The target was the sulfurtransferase complex subunit TusB from Pseudomonadota.

Target sequence: MSILHTVNKSPFEKSSLDSCLSMAKEGSALLLIEDGIFAALKGTAKESQMKDASQKLKLYVLGPDLKARGMAEERVIEGVEVVDYAGFVDLAAAYDKVSAWV

Starting nanobody, numbered sequentially along the chain: QVQLQESGGGLVQPGGSLRLSCAASGFTSSRYVDSWVRQAPGEGREWVSSITSEDGDTYYADSVKGRFTIARDNVKNTLYLLMDSLKSDDTAVYYCARIEIGEDHILASWGQGTQVTVSS

The predicted pose of the binder on its target:
């Protein structure tokens, strides 16, 4: 069973990301949405944790949510892929289940 | 969980028009993205168009831009795809999808599909 995980809360306010990363199995995907996009940015305390996570998970961030928060795509950590709404739909179709971490 | 039901597919000649409908019931979230996705025989799924719930912003695949229009009637809870200038390449099963983005959940729902055939 393949799972698309989502995290929508900032890792600087909630532990949702930590919980997700501890439980997600190799080969799963993680899509960062809403305030979760802050986990995807260079120069933050989460950068090394996210780089480590990219070794076993496919990591994505929702481009529209970056734009809504004034964040340029160039600020996204290498190893995290920016997706638009087409990509969001493709991910939702590619995985057996979506599991949201709040 | 939302239930989605497509309708309006059929056989049409090249250059013709069709309007697809997707009736939605069971809404639970204020933020969602509605999409049309199609699948031709022996092909993978191809994203066609999306519309956002917040701003009503629309997005289209290059292959349909200028010919197709996505729209939503919030009173009837119905998503539409207005297809003009149809070509044989548009032959496919068309699915509607809704990704609900709630405060504590993400839910992807799909319809059963409606067949569109463009043939002379």
């Amino acid at each position: 069973m393949s799972i698309l995980h989502t995290v929508n809360k900032s890792p600087f306010e909630k532990s949702s990301l930590d919980s997700c990363l501890s439980m997600a199995k190799e080969g799963s995907a993680l899509l960062l949405i809403e305030d979760g996009i802050f986990a995807a940015l260079k120069g933050t305390a989460k950068e090394s944790q996210m780089k480590d996570a990219s070794q076993k998970l496919k990591l994505y961030v929702l481009g529209p949510d970056l734009k809504a928060r004034g964040m340029a795509e160039e600020r996204v950590i290498e190893g995290v892929e920016v997706v638009d709404y087409a990509g969001f739909v493709d991910l939702a179709a590619a995985y057996d289940k979506v599991s949201a971490w709040v | 969980q939302v239930q989605l039901q497509e309708s309006g597919g059929g056989l049409v000649q090249p250059g013709g028009s069709l309007r697809l409908s997707c009736a939605a019931s069971g809404f639970t979230s204020s933020r969602y993205v509605d999409s049309w996705v199609r699948q031709a025989p022996g092909e993978g799924r191809e994203w066609v168009s999306s519309i956002t719930s917040e701003d009503g912003d629309t997005y289209y695949a290059d292959s349909v831009k200028g010919r197709f229009t996505i729209a939503r009637d919030n009173v009837k809870n119905t998503l539409y795809l207005l297809m003009d200038s149809l070509k044989s390449d548009d032959t496919a099963v068309y699915y509607c999808a809704r990704i609900e983005i709630g405060e504590d959940h993400i839910l992807a729902s799909w319809g059963q599909g409606t067949q569109v055939t463009v043939s002379s």

All structures and effects on binding were computed rather than measured, and may be mistaken.

## Mutant 1: S30R

Ser30, in the binder's CDR1, had no steady contact with the target. The S30R mutant outperformed the starting design in silico and became the template for further substitutions. Arg30 formed a salt bridge with target Glu34, and binder Arg31 gained a hydrogen bond to target Tyr85. The long, positive side chain probably reached an acidic group that serine could not.

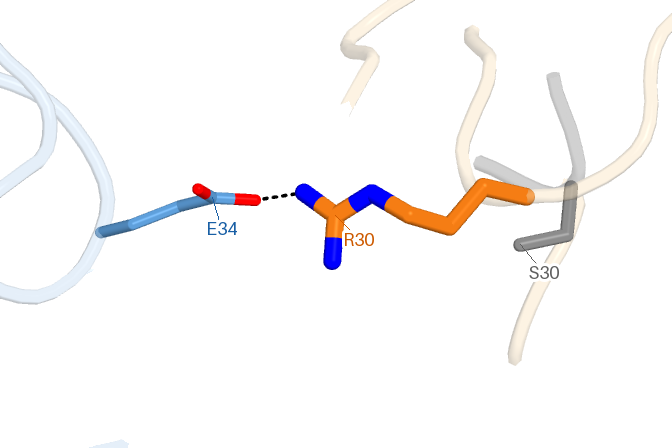
S30R, with the old side chain in gray, the new one in orange and target Glu34 in blue. Dashes in these pictures mark polar contacts in a single prediction; the text follows the consensus of the predictions, so the two can differ.

## Mutant 2: V33Y

Binder Val33, also in CDR1, rested against target Tyr85. V33Y was computed to be highly unfavorable and was dropped. No reliable binding arrangement emerged, suggesting that the space could not accommodate an aromatic ring.

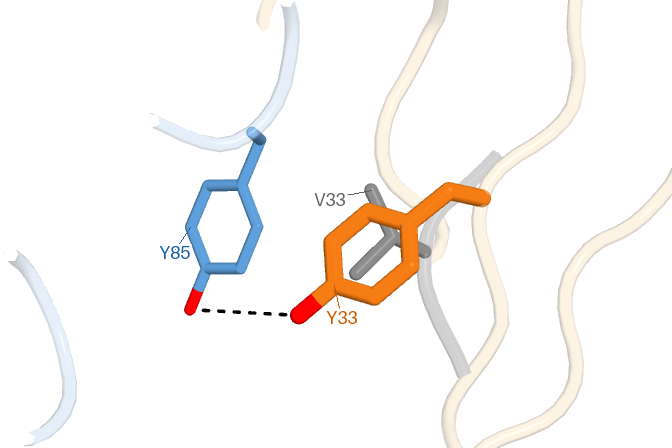
V33Y beside target Tyr85.

## Mutant 3: V33I

V33I altered the same valine next to target Tyr85. The modelled interface improved, and the substitution was carried forward. Binder Ile33 touched target Phe88 as well as Tyr85, so its extra carbon probably filled a small hydrophobic gap.

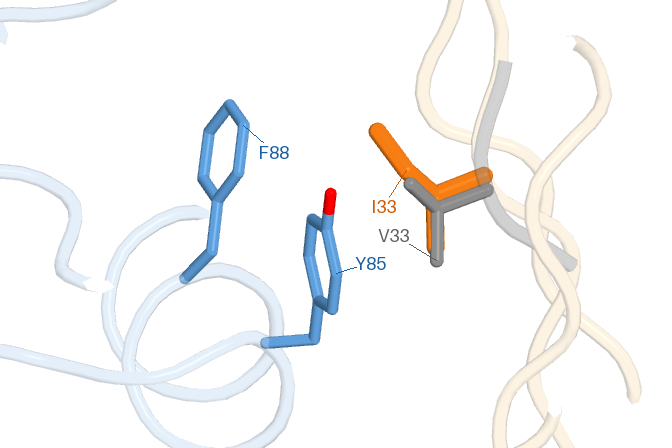
V33I with target Tyr85 and Phe88.

## Mutant 4: H105I

His105, in the binder's CDR3, only grazed target Ala100. H105I underperformed in silico, and the template kept histidine. Isoleucine made the same marginal contact, so the contacts did not explain the loss.

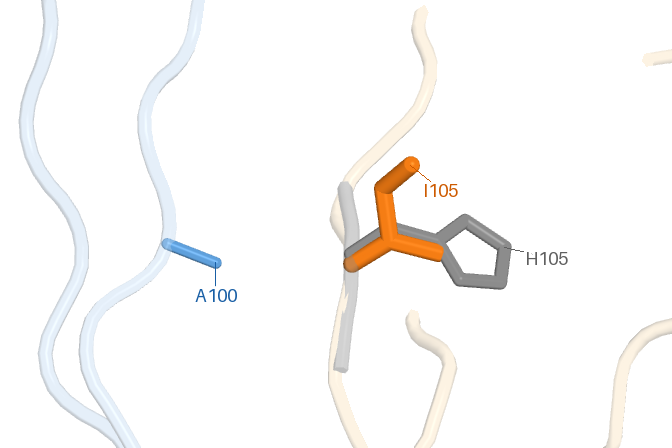
H105I near target Ala100.

## Mutant 5: I99E+I101A

I99E+I101A changed two CDR3 residues: Ile99, which lay against target Phe88, Val89 and Ala92, and Ile101, which met target Ile33 and Phe88. The modelled interface deteriorated sharply, and neither substitution was kept. The binder could no longer be placed with confidence. Burying a charge at position 99, removing nonpolar bulk at 101, or both could have been responsible.

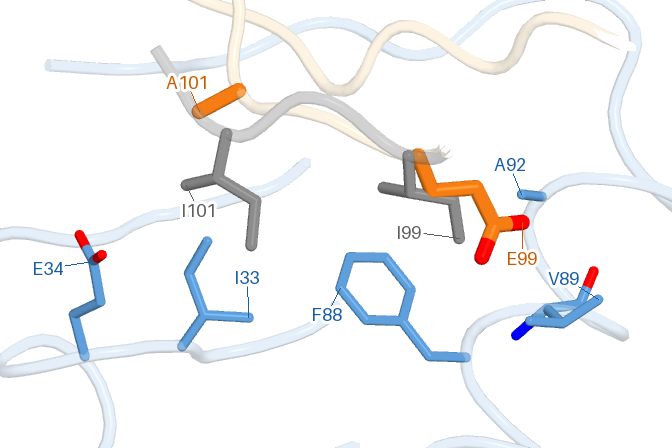
I99E+I101A laid onto the template's pose, with target Ile33, Glu34, Phe88, Val89 and Ala92.

## Mutant 6: R31Y

Arg31 in CDR1 formed salt bridges with target Glu34 and Asp65 and a hydrogen bond to Tyr85. R31Y underperformed the template by a wide margin in silico and was discarded. Its position on the target was uncertain, probably because neutral tyrosine could not replace the charge pairing.

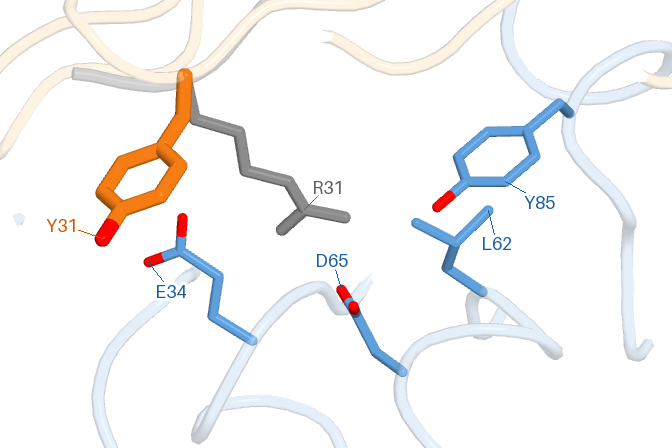
R31Y among target Glu34, Leu62, Asp65 and Tyr85.

## Mutant 7: T52I

Thr52 in CDR2 leaned on target Tyr85. T52I was computed to be favorable and entered the template. Ile52 had the same partner, but a wholly nonpolar side chain likely suited the aromatic ring better than one bearing a hydroxyl.

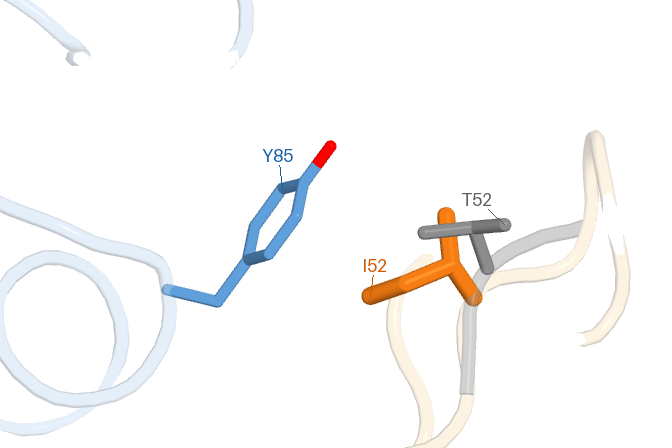
T52I beside target Tyr85.

## Mutant 8: I106M

Ile106 in CDR3 contacted Thr6, Val98 and Ala100 on the target's strands. With I106M the modelled interface deteriorated greatly, so the template was unchanged. Met106 touched target Thr6, Phe88 and Val98 but not Ala100, and binder Glu103 lost a salt bridge to target Lys9. The longer, unbranched side chain may have displaced the loop.

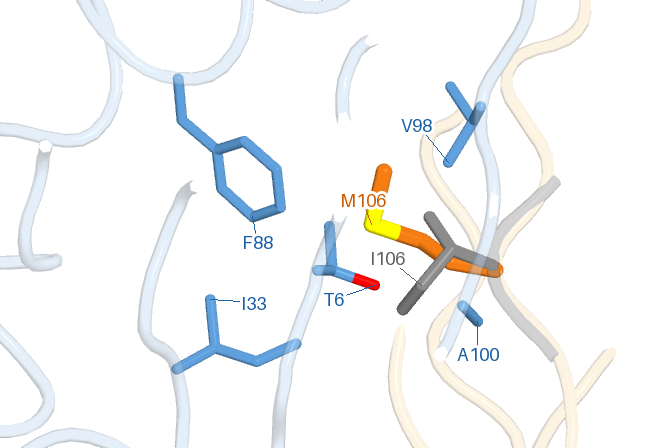
I106M with target Thr6, Ile33, Phe88, Val98 and Ala100.

## Mutant 9: I52W

I52W replaced the CDR2 isoleucine that lay against target Tyr85. It was computed to be strongly unfavorable, and Ile52 stayed. The mutant gave no dependable model of the complex, which suggested that the indole ring was too large for this site.

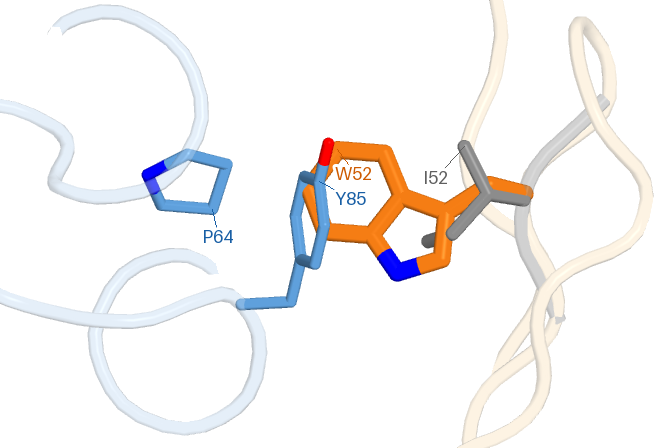
I52W laid onto the template's pose, with target Pro64 and Tyr85.

## Mutant 10: I33Y

Binder Ile33 sat against target Tyr85 and Phe88. In silico, I33Y heavily underperformed the template and was set aside. As with V33Y, no convincing placement was found, reinforcing the inference that this position had room for an aliphatic side chain but not for tyrosine.

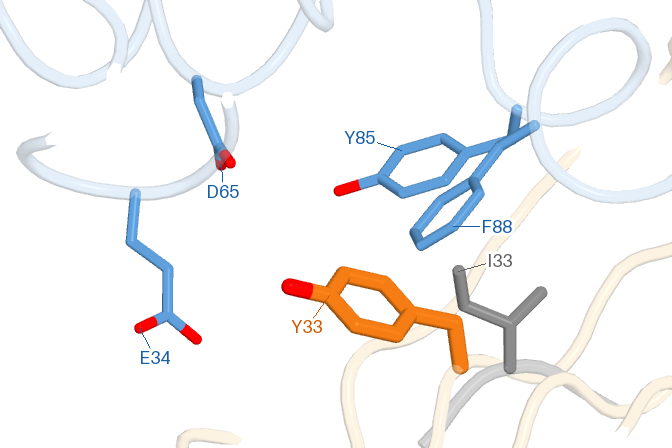
I33Y among target Glu34, Asp65, Tyr85 and Phe88.

## Mutant 11: I99V

I99V shortened the CDR3 side chain that spanned target Phe88, Val89 and Ala92. The modelled interface deteriorated markedly, and Ile99 was retained. Val99 reached only Phe88, and the salt bridge from binder Glu103 to target Lys9 disappeared. Isoleucine's full length appeared necessary to cover this stretch of helix.

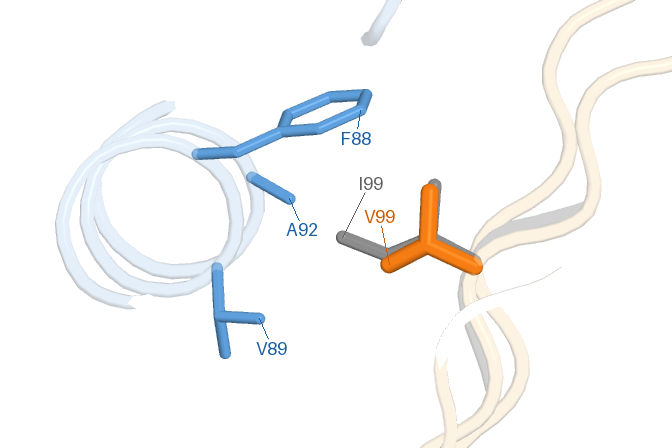
I99V with target Phe88, Val89 and Ala92.

## Mutant 12: I106V

I106V trimmed the CDR3 isoleucine that touched target Thr6, Val98 and Ala100. This mutant outperformed the template in silico and replaced it. Val106 kept the same partners, so the contacts alone did not explain the gain. Considered alongside methionine, it suggested that a compact, branched residue fitted these strands most easily.

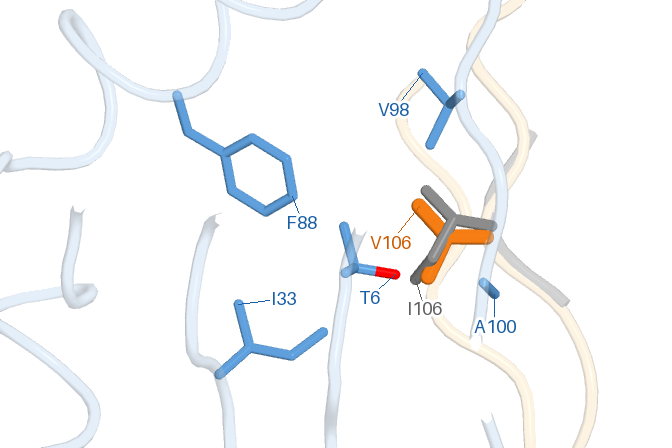
I106V with target Thr6, Ile33, Phe88, Val98 and Ala100.

## Mutant 13: E103D

In the current template, Glu103 of CDR3 made a backbone hydrogen bond with target Lys9. E103D was computed to be roughly neutral and was not adopted. Asp103 merely brushed target Asn8, Lys9 and Val102, implying that the lost bond had contributed little or was compensated for.

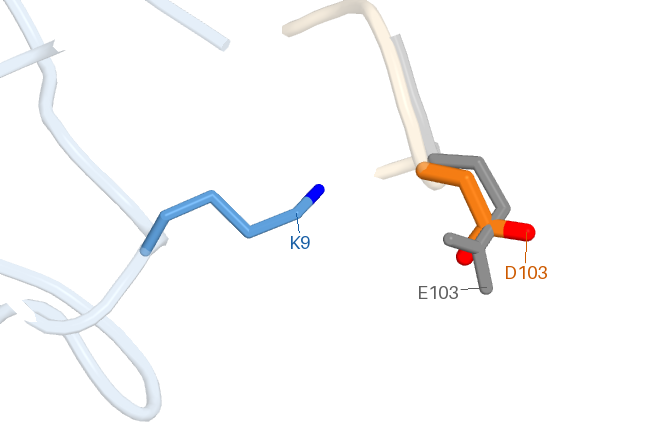
E103D near target Lys9.

## Mutant 14: E103D+L107Y

E103D+L107Y changed both Glu103, with its backbone hydrogen bond to target Lys9, and Leu107, a CDR3 residue without a stable target contact. The modelled interface improved, and both substitutions joined the template. Asp103 made a backbone hydrogen bond with target Asn8, while Tyr107 found no lasting partner. Binder Ile101 gained contact with target Ile33, and binder Asp104 with target Val102. Because E103D alone had been neutral, Tyr107 probably helped indirectly, perhaps by shaping the loop, on its own or together with Asp103.

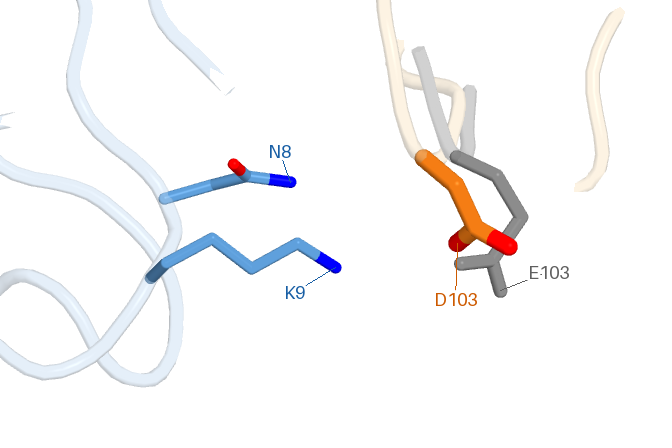
The E103D substitution of this mutant, with target Asn8 and Lys9.

## Mutant 15: S35Y+D103N

Ser35 in CDR1 touched target Val89, and binder Asp103 had its backbone hydrogen bond with target Asn8. S35Y+D103N was computed to be very unfavorable, leaving the template as it was. The complex could not be modelled reliably. Crowding by Tyr35 was a plausible cause, but could not be separated from the loss of charge at position 103.

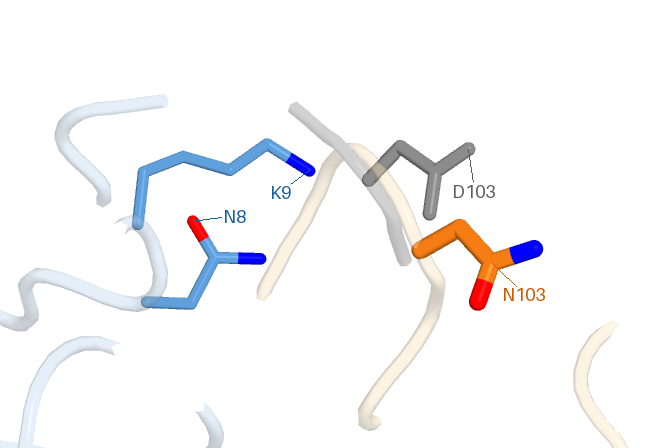
The D103N substitution of this mutant, with target Asn8 and Lys9.

## Mutant 16: I52V

I52V removed a carbon from the CDR2 residue adjoining target Tyr85. The mutant performed about as well as the template in silico, and isoleucine was kept. Val52 still met Tyr85, so nonpolar character at modest size seemed to matter more than exact length.

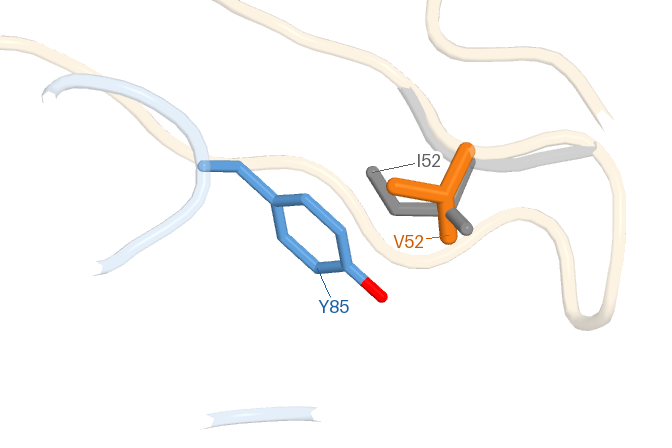
I52V beside target Tyr85.

## The final design

The best design carried S30R+V33I+T52I+E103D+I106V+L107Y. It far outperformed the starting nanobody in silico, and its interface was predicted with confidence.

Final sequence: QVQLQESGGGLVQPGGSLRLSCAASGFTSRRYIDSWVRQAPGEGREWVSSIISEDGDTYYADSVKGRFTIARDNVKNTLYLLMDSLKSDDTAVYYCARIEIGDDHVYASWGQGTQVTVSS

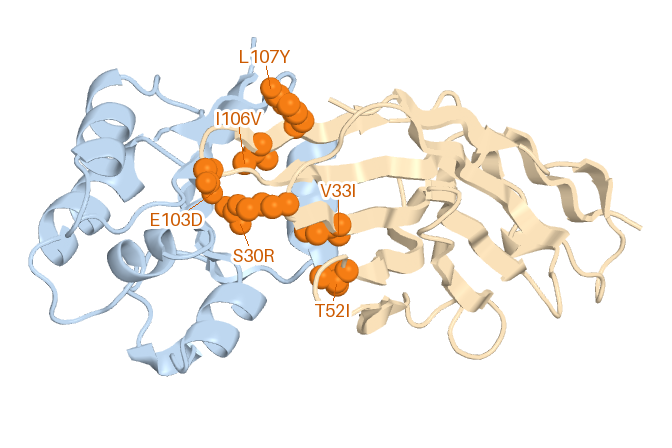
The final complex, with the target in pale blue, the binder in pale orange and the substituted side chains as orange spheres.

The predictions favored a binder that covered the target's helical patch of Tyr85, Ala86, Phe88, Val89, Ala92 and Ala93 with closely fitted, mostly nonpolar side chains. This meant isoleucine at binder positions 33 and 99 and isoleucine or valine at 52, supported by the unchanged Ser35, Arg45, Trp47, Tyr59, Ile101 and Trp110. They also favored arginines at binder positions 30 and 31, facing the acidic patch of target Glu34 and Asp65, a compact valine at 106 against the target's strands, and Asp103 combined with Tyr107 in CDR3.

The changes to avoid in the binder were large aromatic rings at 33 or 52, loss of Arg31, shortening of Ile99, methionine at 106 and isoleucine at 105, along with the pairs I99E+I101A and S35Y+D103N. Size had to be matched site by site: the same change from isoleucine to valine was predicted to help at 106, matter little at 52 and cost heavily at 99.